Student: The target is a 4Fe-4S domain-containing protein from Chloroflexota: MGACQKRNLMYLEAIHLTRTLPCLAEPGKIQVVGTPTRSLKEVIPYLATLPGIIRFNPDKHSLTFRRRPGFLTLLEDKVLITQVTDNEEGENLLKNLVEAINVTWDNREQLTAITRPTRILRPLDIYALLPQTNCGECGEATCIAFAAKLFMSERTVLECLPMVSDPGFEERRSTLEAMVT

The starting design is a 71-residue minibinder: MKSPEELVELFLEFAKEFVGEFDEEEEEEIKEFLKRVDGNPELIPLLFIIMSLLFPSFKKKYEKFKERAEQ

What is the site like?

Tutor: The target offers a helical face including L93, N96, L97, E99, A100, V103 and T104, a loop running through L50, P51, G52 and I53, and a basic stretch, R66 to R68. Binder helix 3 lies against the helical face, helix 2 meets the loop, and acidic binder residues approach target R68. All the structures and effects we discuss are computed predictions, unverified by measurement.

Student: Binder E29, in helix 2, hydrogen-bonds to the backbone of target G52. With E29→Q, is binding tightened or loosened?

Tutor: Tightened, by the look of the prediction. Q29 keeps that bond, adds one to the backbone of target I53 and rests against P51. An amide can donate hydrogen bonds as well as accept them, which may suit this exposed backbone. This design becomes the parent sequence.

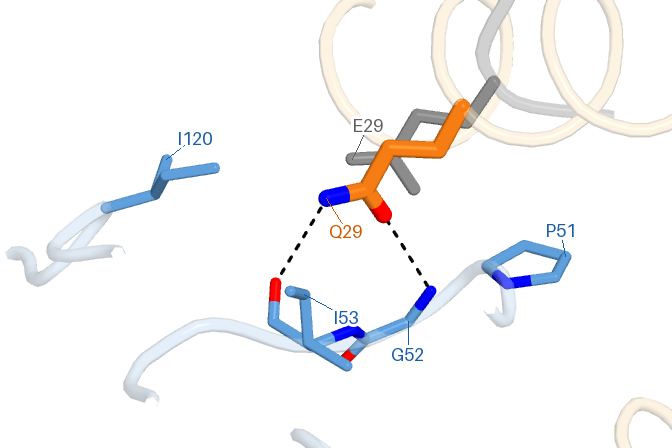
E29→Q, with the old side chain gray, the new one orange, and target P51, G52, I53 and I120 blue. Here and below, any dashes link polar atoms that lie close in one sampled model; the description keeps to bonds found in a majority of the models.

Student: In binder helix 3, L46 nestles among target L50, A100, V103 and T104, while I49 touches target E99 and A100. Does the binder bind better with L46→T and I49→R?

Tutor: No, it is predicted to bind worse. The binder shifts, T46 trades leucine's contacts for target N107, and R49 forms a salt bridge with target E99. The ion pair probably cannot repay the lost nonpolar packing, though neither mutation can be blamed alone.

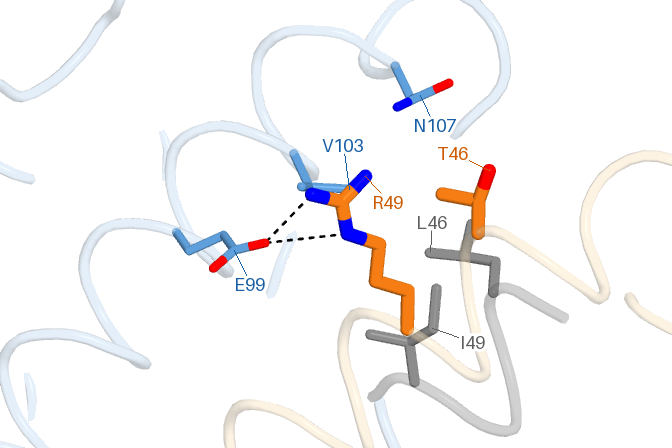
L46→T and I49→R near target E99, V103 and N107, with the old binder laid onto the new pose.

Student: Binder Q29 contacts target P51, G52 and I53, and Y62, in helix 4, has no lasting contact. Is binding preserved, improved or reduced following Q29→E and Y62→V?

Tutor: Preserved, in the model, so the parent sequence stays. E29 loses the bond to target I53, and V62 has no stable partner. Binder K66 gains a salt bridge with target E99, which might offset the reversal.

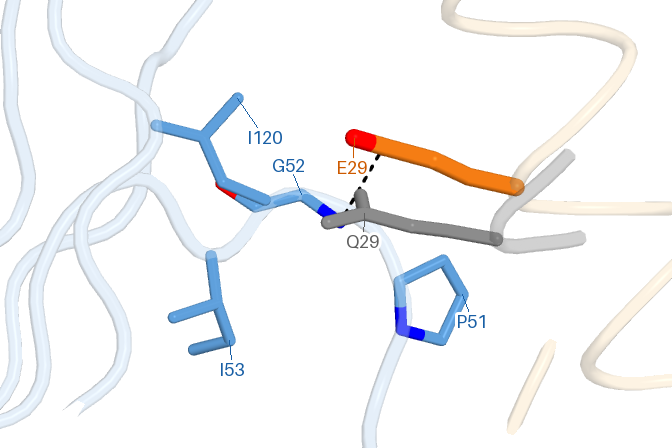
Q29→E beside target P51, G52, I53 and I120.

Student: Take Q29→E again, at the target loop, with L46→A, replacing the leucine against target L50, A100, V103 and T104. Tell me whether this design gains or loses affinity.

Tutor: It loses a great deal of predicted affinity. E29 again lacks the bond to target I53, and A46 reaches only V103. Since the previous design tolerates Q29→E, I suspect the gap left by alanine, although that mutation is not tested alone.

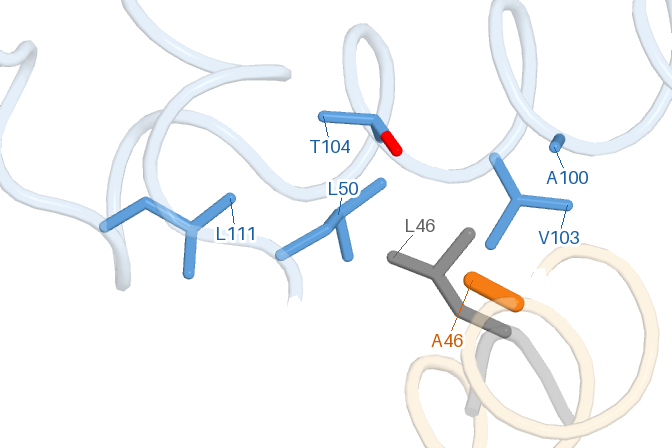
L46→A among target L50, A100, V103, T104 and L111.

Student: Binder E26, in helix 2, pairs with target R68, and I49 lies against target E99 and A100. True or false: E26→T with I49→R strengthens binding.

Tutor: False; predicted binding gets weaker. T26 only grazes target I120, while R49 pairs with target E99 and touches V103. The pose moves, and binder D23 loses its salt bridges to target R66 and R68. The broken charge pairs may explain the loss, but either mutation could contribute.

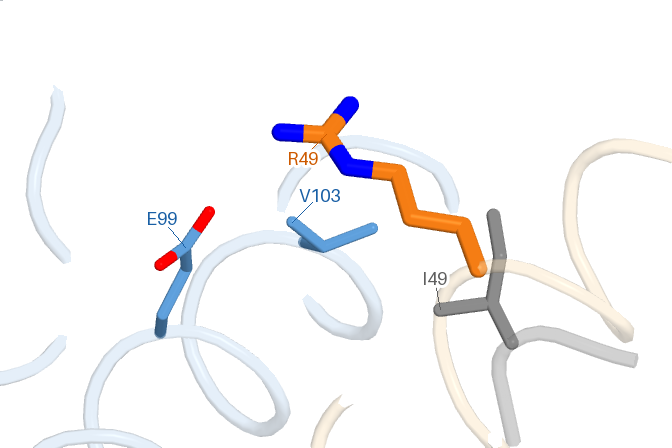
I49→R near target E99 and V103, with the old binder laid onto the new pose.

Student: Binder L53, in helix 3, sits against target L93, N96 and L97, and its backbone bonds to R67. With L53→I, is binding tightened or loosened?

Tutor: Seemingly neither, in the prediction. Isoleucine keeps all those contacts, so this patch appears to accept either aliphatic shape. The parent sequence still carries only E29→Q.

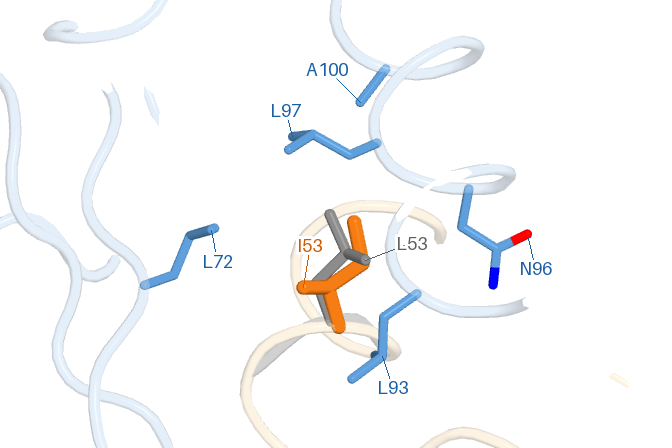
L53→I among target L72, L93, N96, L97 and A100.

Student: Back to binder L46, against target L50, A100, V103 and T104. Does the binder bind better with L46→Y?

Tutor: No, modelled binding is about the same, and leucine stays. Tyrosine covers the same residues and adds a hydrogen bond to target T104, to no evident benefit. Beside the threonine and alanine designs, this suggests that sufficient bulk is what matters here.

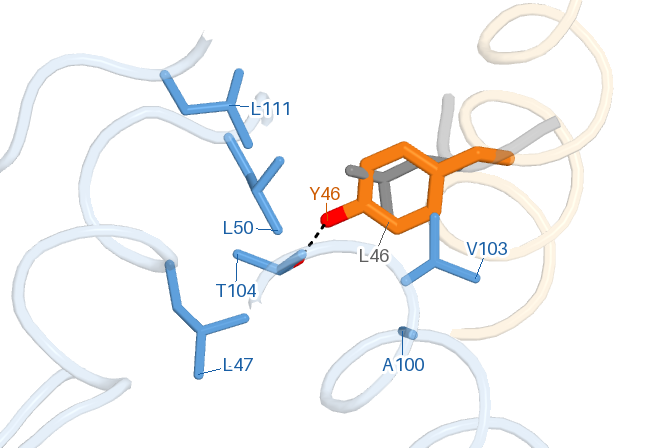
L46→Y among target L47, L50, A100, V103, T104 and L111.

Student: Binder L53 touches target L93, N96 and L97. In helix 4, K59 brushes target N92 and K66 has no regular partner. Is binding preserved, improved or reduced following L53→I, K59→G and K66→R?

Tutor: Improved, as computed, and all three enter the parent sequence. Binder I53 keeps leucine's contacts, while G59 and R66 make no persistent ones. L53→I is neutral alone, which points to the helix 4 mutations or the combination, but the contacts don't explain the gain.

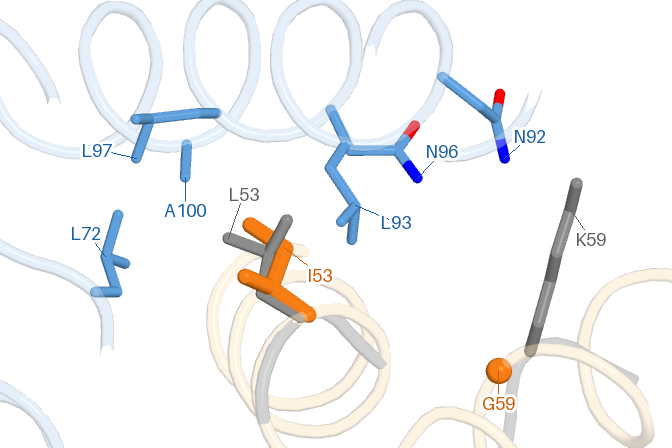
L53→I and K59→G with target L72, N92, L93, N96, L97 and A100.

Student: Binder F55, in a loop, leans on target R68. Tell me whether the F55→I design gains or loses affinity.

Tutor: Neither; expected affinity is unchanged, and F55 stays. I55 lets go of the target, while binder L54 picks up target R67. The ring's contact therefore seems dispensable.

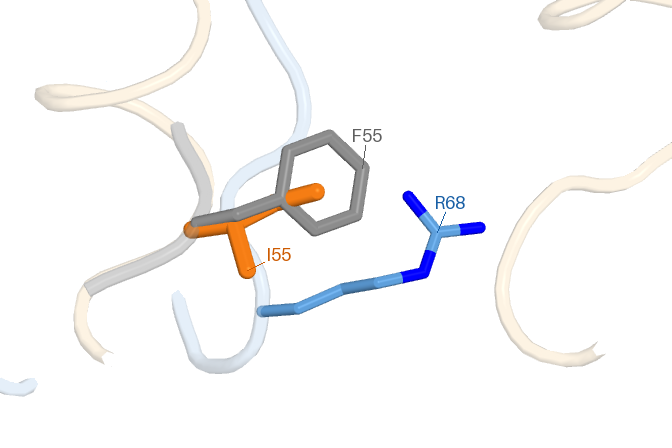
F55→I beside target R68.

Student: In binder helix 2, I30 presses on target P51, and R36 just reaches target L111. True or false: I30→E with R36→A strengthens binding.

Tutor: False; predicted binding gets far weaker. E30 holds no contact, although A36 now touches target P51. Binder E21 loses its bond to target R68, and D23 its salt bridges to target R66 and R122. A carboxylate is plausibly a poor partner for proline's nonpolar ring, but the two mutations aren't separated.

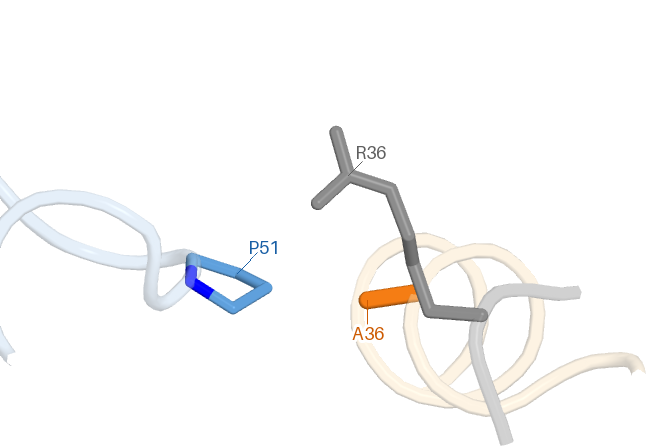
R36→A near target P51, with the old binder laid onto the new pose.

Student: Binder I49 currently contacts target N96, E99 and A100. With I49→Q, is binding tightened or loosened?

Tutor: Loosened, by the look of the model. Q49 keeps target E99 and A100 but loses N96. A branched, nonpolar side chain probably fits this helical face better, which agrees with both designs containing I49→R.

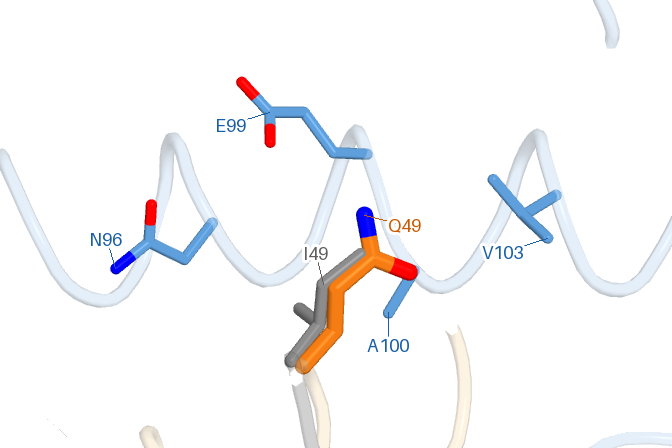
I49→Q against target N96, E99, A100 and V103.

Student: Binder E21, in a loop, hydrogen-bonds through its backbone to target R68. Does the binder bind better with E21→Q?

Tutor: No, about the same is predicted, so E21 stays. Q21 makes the same bond, presumably because a main-chain contact depends little on the side chain.

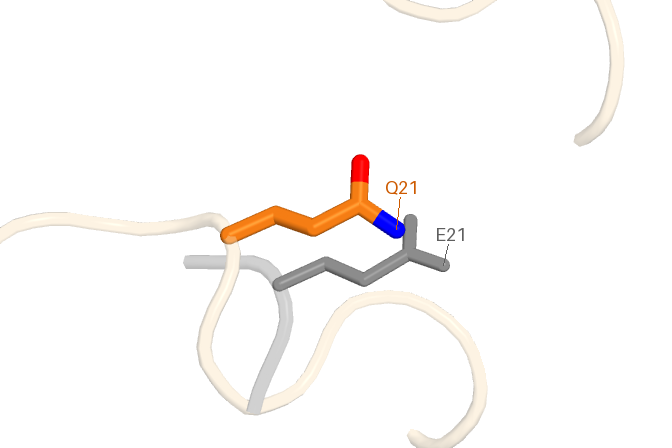
E21→Q, with no target residue close enough to be drawn.

Student: Binder F33, in helix 2, covers target L50 and P51, while P45, in helix 3, has no consistent contact. Is binding preserved, improved or reduced following F33→Y and P45→M?

Tutor: Improved, according to the prediction, and both join the parent sequence. Y33 covers the same pair, and M45 stays off the target. Nearby, the backbone of binder V37 gains a hydrogen bond to target Q110, and binder N40 bonds to target N107 and Q110. The junction between the helices may settle more favorably, through either mutation or both.

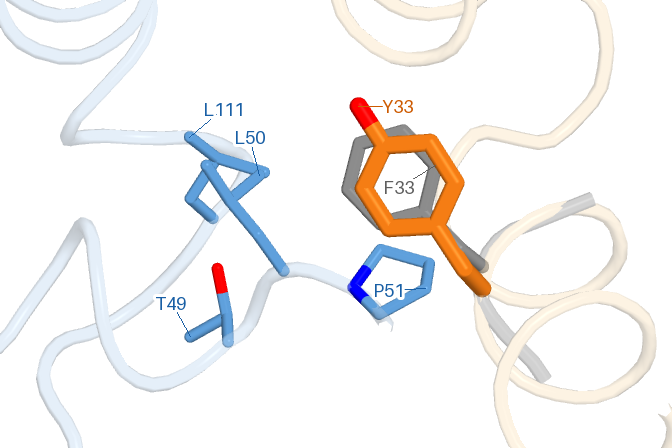
F33→Y beside target T49, L50, P51 and L111.

Student: Binder I44, in helix 3, makes no sustained target contact. Tell me whether the I44→L design gains or loses affinity.

Tutor: It loses predicted affinity. L44 doesn't engage the target either, and binder E42 loses its packing against target V103 along with an unfavorable approach to D106. Altered packing within the binder is possible, but the contacts give no clear reason.

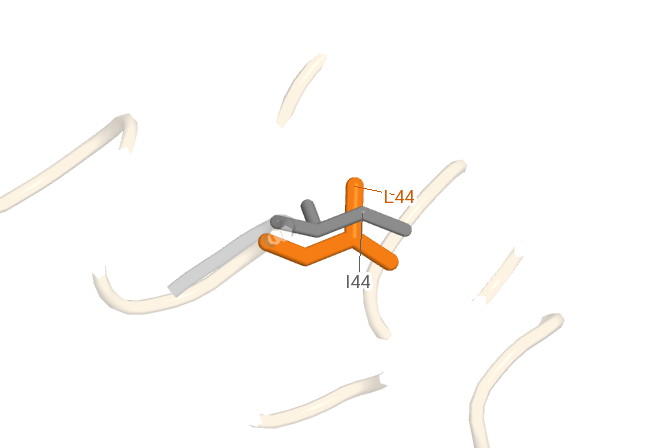
I44→L, with no target residue close enough to be drawn.

Student: Binder A69, in helix 4, also lacks a stable target contact. True or false: A69→I strengthens binding.

Tutor: False; computed binding gets weaker. I69 finds no target partner, binder E42 again leaves target V103, and binder D23 regains salt bridges to target R66 and R68. The extra bulk may disturb the binder's fold, though the contacts don't establish that.

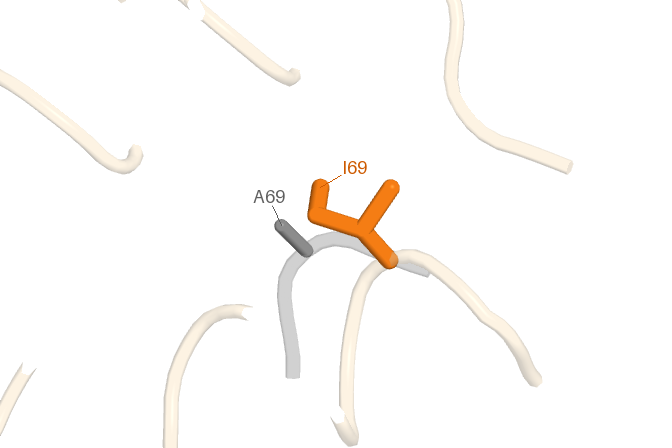
A69→I, with no target residue near enough to appear.

Student: Which design is best overall?

Tutor: The one carrying E29→Q, F33→Y, P45→M, L53→I, K59→G and K66→R. It is predicted to bind far better than the start, with a confidently modelled interface: MKSPEELVELFLEFAKEFVGEFDEEEEEQIKEYLKRVDGNPELIMLLFIIMSILFPSFGKKYEKFRERAEQ

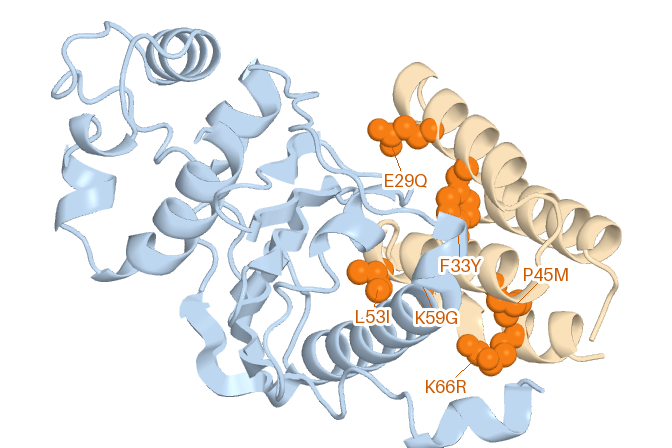
The final complex, with the target pale blue, the binder pale orange and the side chains that differ from the start as orange spheres.

Student: So what does this target want from a binder?

Tutor: The predictions favor a largely nonpolar helix 3 against the target's helical face: bulky leucine or tyrosine at binder position 46, isoleucine at 49, and leucine or isoleucine at 53. Around target P51, they favor glutamine at binder position 29 for backbone hydrogen bonds, isoleucine at 30 and an aromatic ring at 33. Binder E26 complements target R68, whereas the salt bridges of binder D23 come and go without tracking the outcome.

They disfavor glutamine at 49 and, judging only from paired mutations, small residues at 46, arginine at 49 and a charge at 30. Binder positions 21 and 55 tolerate the substitutions tried, but I44 and A69 are best kept, even though neither steadily touches the target.